Scientist: The target is the cadmium resistance transcriptional regulatory protein CadC.

Target sequence: MKSKEAVQALSALAQESRLEVFRLLVRCGEEGLAAGQIAEQLDVPPATMSFHLKELTRAGLIEQRREGRSLIYTLDFKGMRSLLAYLTEDCCQGHPELCPPDYSKSDCRGSARSRGRKQKRM

Starting binder: SAAFRRMFIRRQKRLVAFYRSLLPSASPEDRRALEEKIAEMERLIAALEEIEREGDMGEEEVERRELEIYAEMVIVLFHMRQIAARMIARNQ

The predicted pose of the binder on its target:
Amino acid sequence: MKSKEAVQALSALAQESRLEVFRLLVRCGEEGLAAGQIAEQLDVPPATMSFHLKELTRAGLIEQRREGRSLIYTLDFKGMRSLLAYLTEDCCQGHPELCPPDYSKSDCRGSARSRGRKQKRM
Amino acid sequence: SAAFRRMFIRRQKRLVAFYRSLLPSASPEDRRALEEKIAEMERLIAALEEIEREGDMGEEEVERRELEIYAEMVIVLFHMRQIAARMIARNQ
Repeated sequence: MKSKEAVQALSALAQESRLEVFRLLVRCGEEGLAAGQIAEQLDVPPATMSFHLKELTRAGLIEQRREGRSLIYTLDFKGMRSLLAYLTEDCCQGHPELCPPDYSKSDCRGSARSRGRKQKRM
Repeated sequence: SAAFRRMFIRRQKRLVAFYRSLLPSASPEDRRALEEKIAEMERLIAALEEIEREGDMGEEEVERRELEIYAEMVIVLFHMRQIAARMIARNQ
């Protein structure tokens, strides 16, 4: 994940309502929730919720699927894993003063194990 | 995966230790805020370690619990970084 994409994802989470939406969908897992259900549970006006869901979708943090006549939102696992990889492997970019000195050597290139050899064996 | 989880735990412990080392130079307000986030991070690390110790869980249950913990950690890390950046800016 590039730094610009990571900043967009973190910015999307930096708003209280969007953060609560994200947490709710993590707990719901694969079942997810429709926009109206999310709005009701979090006591957020529907128009405001629609805006938040669009922002989280654009940031790659949630995704939607159609189930019958309903549009169901779930966590985007690929987006979430990419953000975690950024926070653990690329956190030194632009702000080395915020990371331990030993983070920057091998970790800034990615995991030493993620070389394809192990993945291919498994 | 278990390998990623173990590596991730080690990295977060080192990051927490680094942020603790910043506390003596922090203002009282920043110290209190950073300590709160460090405590939250430590609880989340312990939750990941508990998954390691519960070797009998199915792969789907492990993945679901990990994702919940990771999502919370993203939020805590975001706030910790904001506090640290503010502290560094003050010391310029």

Colleague: All structures and binding effects here are computed, not measured, and may be mistaken.

Scientist: What does Ala71→His do in the binder's third helix?

Colleague: Ala71 rests against the target's Phe22 and Val26. With histidine, predicted binding is weaker, so alanine stays. No reliable bound arrangement emerges, but a larger, polar ring may fit poorly against this hydrophobic patch.

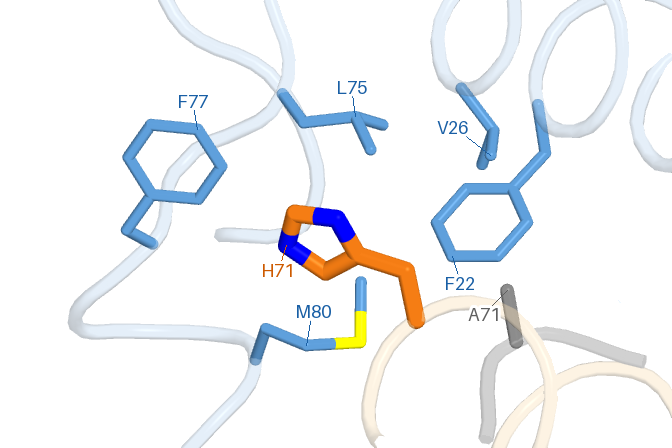
Ala71→His, with the old side chain gray, the new one orange, and target Phe22, Val26, Leu75, Phe77 and Met80 blue. Each close-up shows one of several predicted models, with close polar atoms joined by dashes; the description keeps to bonds found in a majority of the models.

Scientist: And Ala17→Arg together with Leu67→Lys?

Colleague: Ala17, in the first helix, has no consistent partner; Leu67, in the third, touches target Leu75, Phe77 and Met80. Predicted binding is far stronger, and both mutations are kept. The binder shifts, and Lys67 forms a salt bridge with target Glu30 while still touching Phe77. Binder Phe18 and Leu22 gain contacts with target Cys92 and Leu98, though Arg17 finds no steady partner. The new seating may explain the gain, but neither mutation can be credited alone.

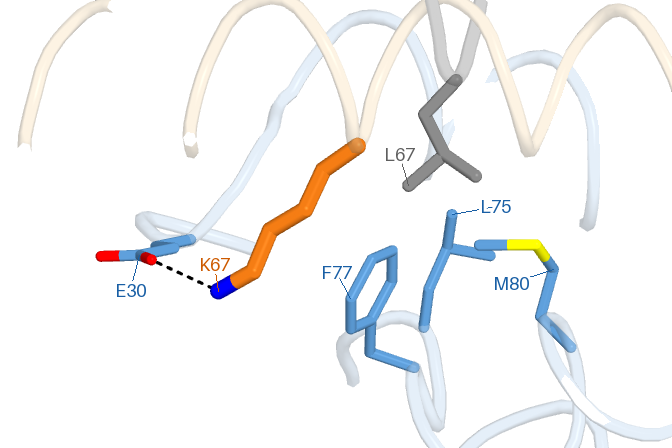
Leu67→Lys with target Glu30, Leu75, Phe77 and Met80.

Scientist: What about Ile88→Lys, near the end of the third helix?

Colleague: Ile88 lies against target His95 and Leu98. Predicted binding is about the same, so isoleucine remains. Lysine keeps His95 and exchanges Leu98 for a salt bridge with target Glu97, perhaps an even trade.

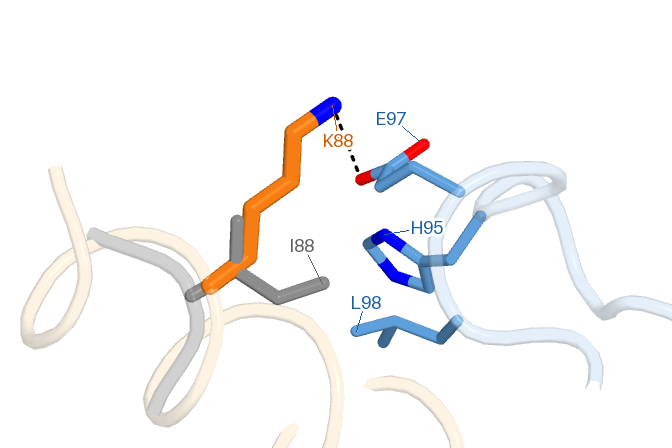
Ile88→Lys with target His95, Glu97 and Leu98.

Scientist: How does Ala71→Gly fare?

Colleague: Ala71 now touches target Val26 and Met80. The variant comes out ahead in the prediction and becomes the best design so far. Glycine only grazes the target, while binder Phe4 and Tyr70 gain contacts with target Arg81, and binder Leu15 with target Gln93. Although glycine usually costs helix stability, removing the methyl group may let the surfaces settle together better.

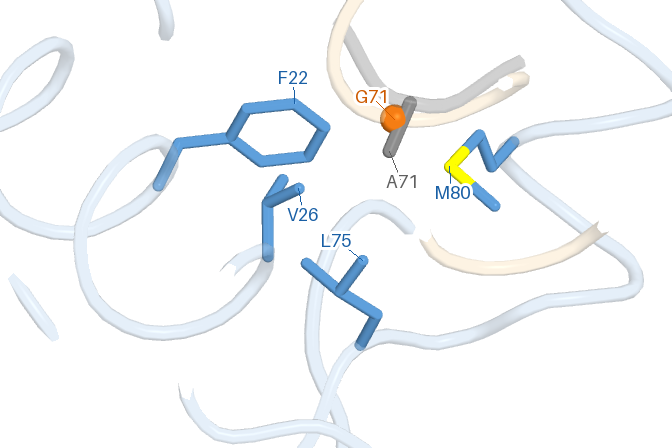
Ala71→Gly with target Phe22, Val26, Leu75 and Met80.

Scientist: Next door, what happens with Tyr70→Leu?

Colleague: Tyr70 meets target Phe77, Arg81 and Leu84. The prediction hardly moves, and tyrosine stays. Leucine covers target Phe77, Met80 and Leu84, suggesting that a nonaromatic hydrophobic side chain serves equally well.

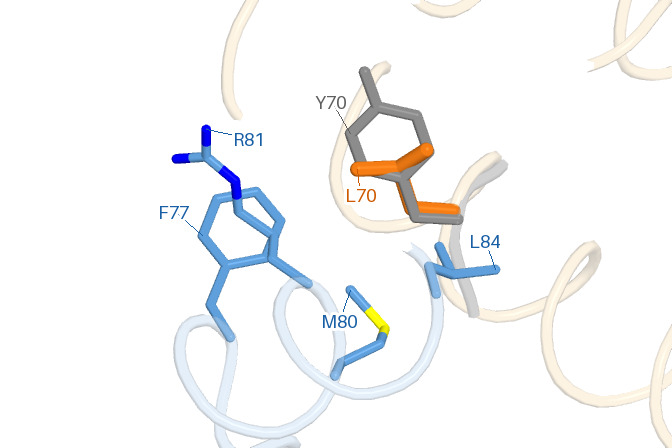
Tyr70→Leu with target Phe77, Met80, Arg81 and Leu84.

Scientist: And Val74→Ala, one helical turn along?

Colleague: Val74 nestles among target Phe22, Met80 and Leu84. Alanine is predicted to weaken binding greatly and is dropped. Its contacts cannot be placed with confidence, but losing two methyl groups probably leaves this hydrophobic site underfilled.

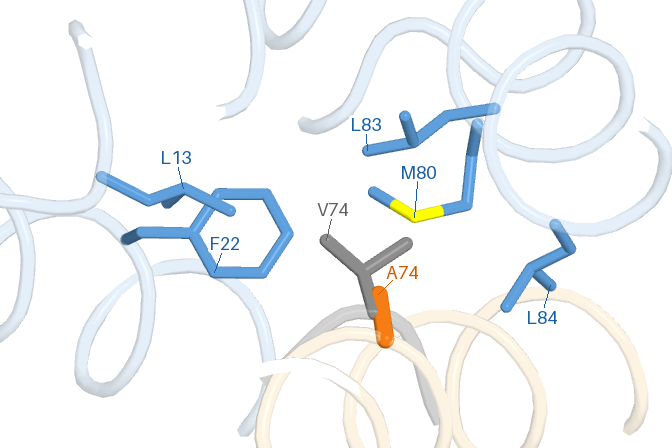
Val74→Ala with target Leu13, Phe22, Met80, Leu83 and Leu84.

Scientist: What does Arg81→Tyr do in the binder's third helix?

Colleague: The binder's Arg81 leans on target Leu87 and hydrogen-bonds to Gln93. The predicted effect is strongly negative, so arginine stays. Tyrosine holds no steady contact, and binder Phe18 and Tyr19 also lose their links to target Gln93. A rigid ring probably cannot reproduce arginine's flexible, polar reach.

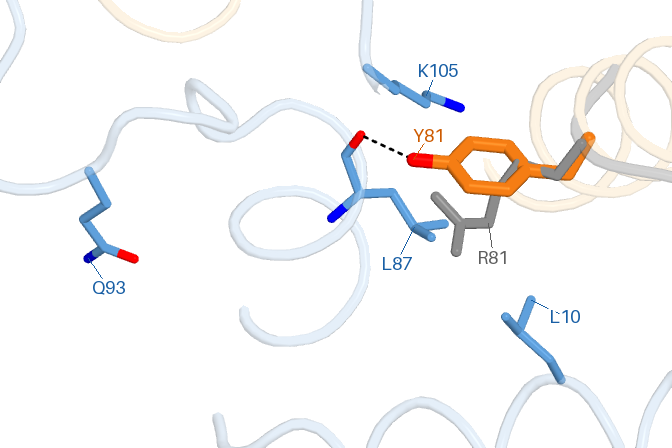
Binder Arg81→Tyr with target Leu10, Leu87, Gln93 and Lys105.

Scientist: How about Gly58→Asp with Lys67→Met?

Colleague: Gly58 sits in a loop with no regular target contact; Lys67 pairs with target Glu30 and touches Phe77. Predicted binding is essentially unchanged, and neither is adopted. Asp58 also lacks a partner, while Met67 gives up the salt bridge and touches target Phe77 and Arg81. That bridge seems dispensable here, perhaps offset by a new one between binder Arg81 and target Asp90.

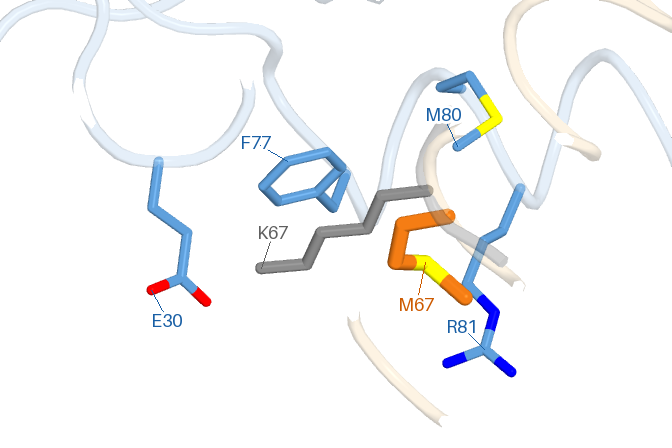
Lys67→Met with target Glu30, Phe77, Met80 and Arg81.

Scientist: What about the binder mutation Arg81→Leu?

Colleague: It replaces the arginine touching target Leu87 and Gln93. This variant comes out far behind in the prediction and is set aside. Leucine retains Leu87 but cannot make the hydrogen bond, and binder Leu15 loses target Thr88 and Cys91. Hydrophobic contact alone appears insufficient.

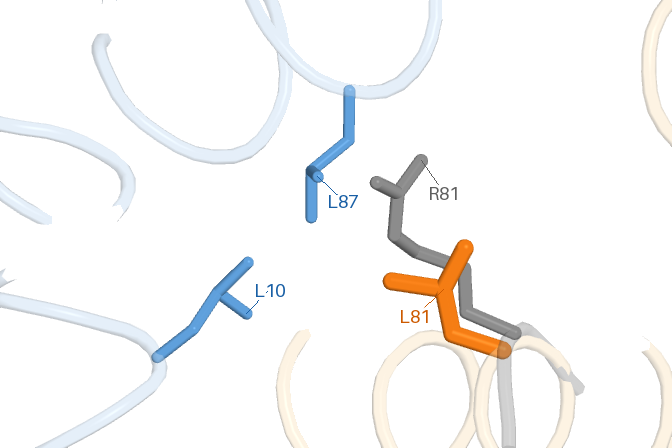
Binder Arg81→Leu with target Leu10 and Leu87, the old binder overlaid on the new pose.

Scientist: In the first helix, what does Arg11→His do?

Colleague: Arg11 hydrogen-bonds to the backbone of target Ala85 and touches Thr88 and Glu89. The predicted effect is neutral, so arginine remains. Histidine keeps only Thr88, but new links from binder Gln12 to target Thr88 and binder Arg81 to target Asp90 may compensate.

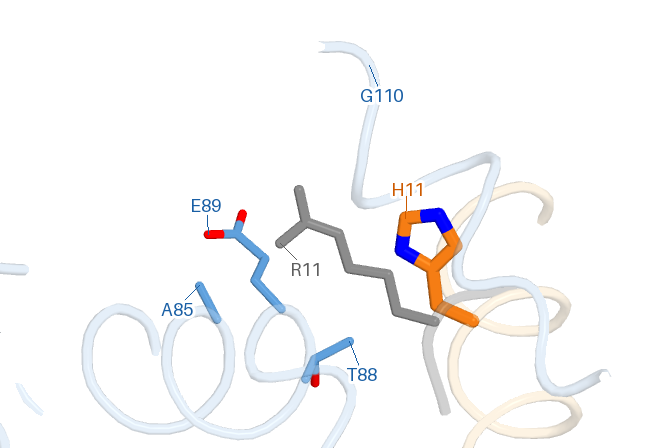
Arg11→His with target Ala85, Thr88, Glu89 and Gly110.

Scientist: And Glu68→Arg, in the third helix?

Colleague: Glu68 only brushes target Val26. Arginine is predicted to strengthen binding and is carried forward. It makes just glancing contact with target Val26 and Arg27, so the contacts do not explain the gain.

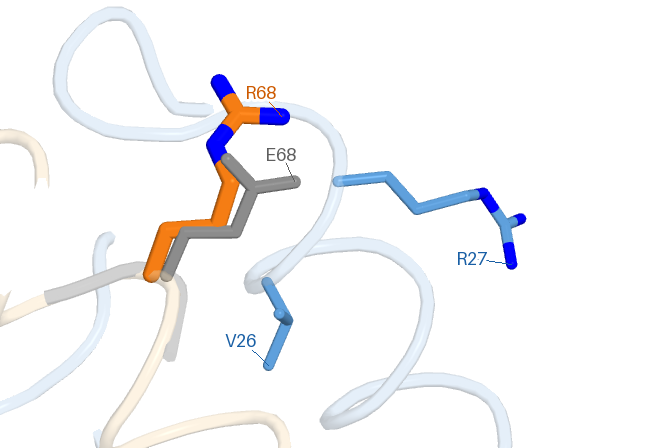
Glu68→Arg with target Val26 and Arg27.

Scientist: Beside it, how does Lys67→Arg compare?

Colleague: Lys67 bridges to target Glu30 and rests on Leu75 and Phe77. The two come out level in the prediction, and lysine stays. Arginine touches Glu30 and Phe77 and hydrogen-bonds to the Leu75 backbone, which may make up for the lost salt bridge.

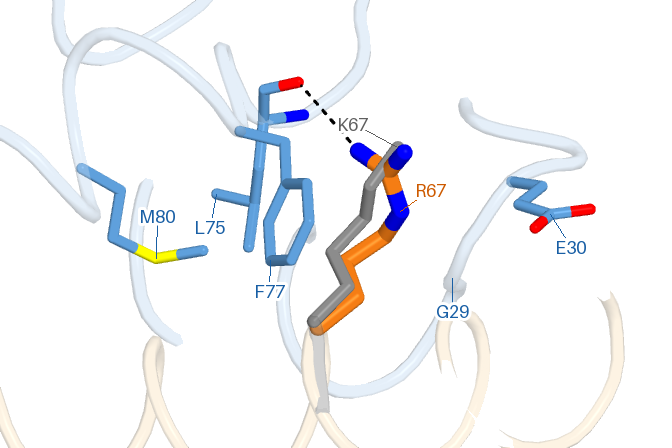
Lys67→Arg with target Gly29, Glu30, Leu75, Phe77 and Met80.

Scientist: What happens with Gly71→Tyr?

Colleague: Gly71 skims target Phe22, Val26, Leu75 and Met80. Predicted binding is weaker with tyrosine, so glycine is retained. The ring contacts target Val26, Leu75, Phe77 and Met80, but binder Phe4 and Arg11 lose contacts elsewhere. As with histidine, bulk here probably disturbs how the binder sits.

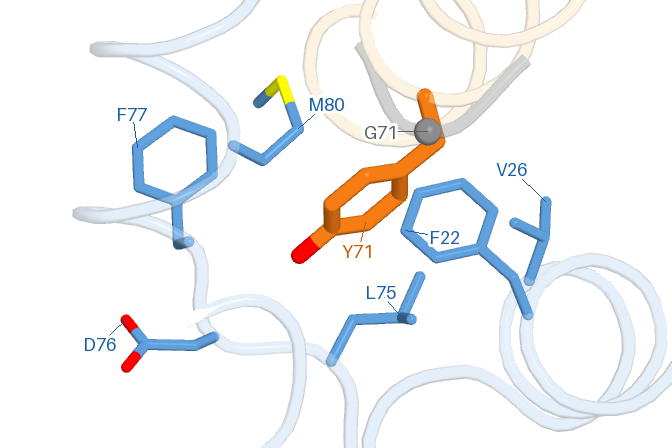
Gly71→Tyr with target Phe22, Val26, Leu75, Asp76, Phe77 and Met80.

Scientist: And Ile88→His?

Colleague: Ile88 still touches target His95 and Leu98. There is no clear predicted change, so it stays. Histidine meets target Glu97 and Leu98, while binder Tyr19 and Arg81 lose their hydrogen bonds to target Gln93. Position 88 seems tolerant, and the Gln93 bond may not be all that binder Arg81 contributes.

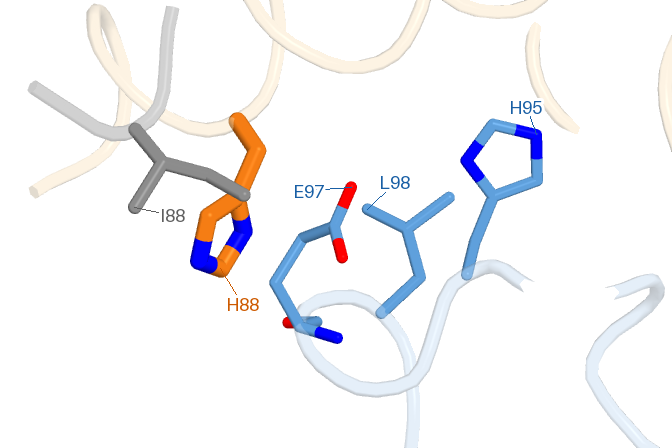
Ile88→His with target His95, Glu97 and Leu98.

Scientist: What about Glu63→Asp plus Phe78→Ala, both in the third helix?

Colleague: Glu63 lightly touches target Phe77, and binder Phe78 sits against target Leu13 and Ala14. The pair comes out behind in the prediction and is not kept. Asp63 lies near the similarly negative target Glu30, while Ala78 scarcely reaches target Leu10 and Leu87. Charge repulsion, lost hydrophobic packing or both could be responsible.

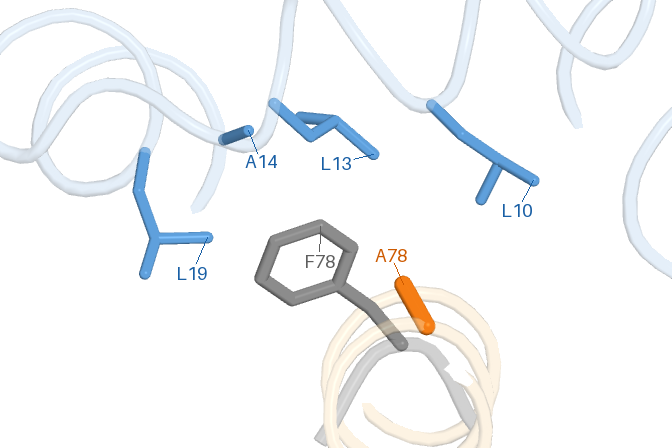
Phe78→Ala with target Leu10, Leu13, Ala14 and Leu19.

Scientist: How does the binder respond to Arg81→Ser?

Colleague: In the best design so far, this arginine hydrogen-bonds to target Gln93. Predicted binding is far weaker with serine, so arginine stays. Serine has no lasting contact, and binder Leu15 and Phe18 also lose Gln93. It is probably too short; with tyrosine and leucine, this suggests that the site needs both length and a polar, perhaps charged, tip.

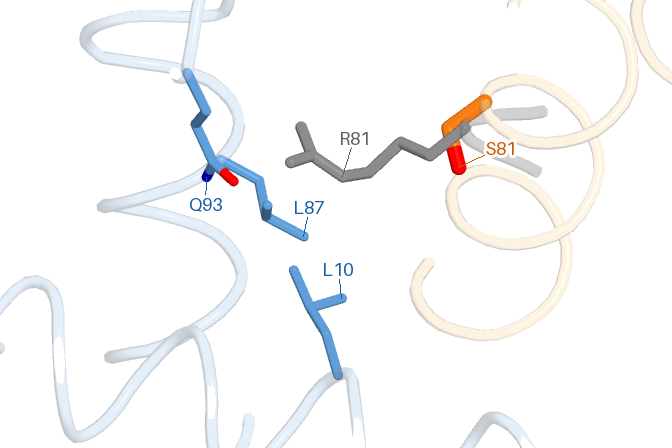
Binder Arg81→Ser with target Leu10, Leu87 and Gln93.

Scientist: What does Phe8→Leu do in the first helix?

Colleague: Phe8 lies against target Leu84 and Thr88. The predicted effect is positive, and leucine is kept. It touches only Leu84, but binder Arg17 now forms a salt bridge with target Asp102 and contacts Tyr103. The smaller side chain may let the helix lie more favorably along that target loop.

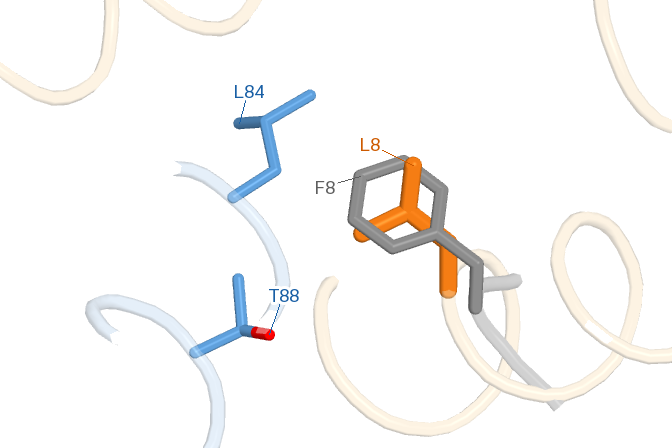
Phe8→Leu with target Leu84 and Thr88.

Scientist: Which design is best overall?

Colleague: The one carrying Phe8→Leu, Ala17→Arg, Leu67→Lys, Glu68→Arg and Ala71→Gly, whose predicted binding is far stronger than the starting binder's.

Final sequence: SAAFRRMLIRRQKRLVRFYRSLLPSASPEDRRALEEKIAEMERLIAALEEIEREGDMGEEEVERREKRIYGEMVIVLFHMRQIAARMIARNQ

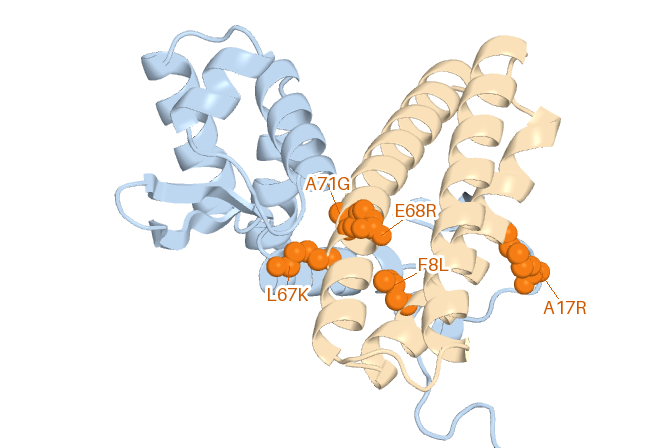
The final complex, with the target pale blue, the binder pale orange and side chains that differ from the start as orange spheres.

Scientist: So what does this target want from a binder?

Colleague: The predictions favor a third helix whose hydrophobic face matches the target in size. That means Val74 against target Phe22 and Leu84, tyrosine or leucine at position 70, glycine at 71, and possibly Phe78 against target Leu13 and Ala14, though its role is not isolated. They strongly favor arginine at binder position 81, reaching toward target Gln93.

On the first helix, they prefer leucine to phenylalanine at position 8, with binder Arg14 and Arg17 modelled against target Asp107 and Asp102. Arginine beats glutamate at binder position 68 for unclear reasons. Position 67 accommodates long, flexible lysine, arginine or apparently methionine, and positions 11 and 88 tolerate the replacements tried.

The predictions argue against rings at binder position 71, shrinking 74 to alanine, replacing the arginine at 81, and combining aspartate at 63 with alanine at 78.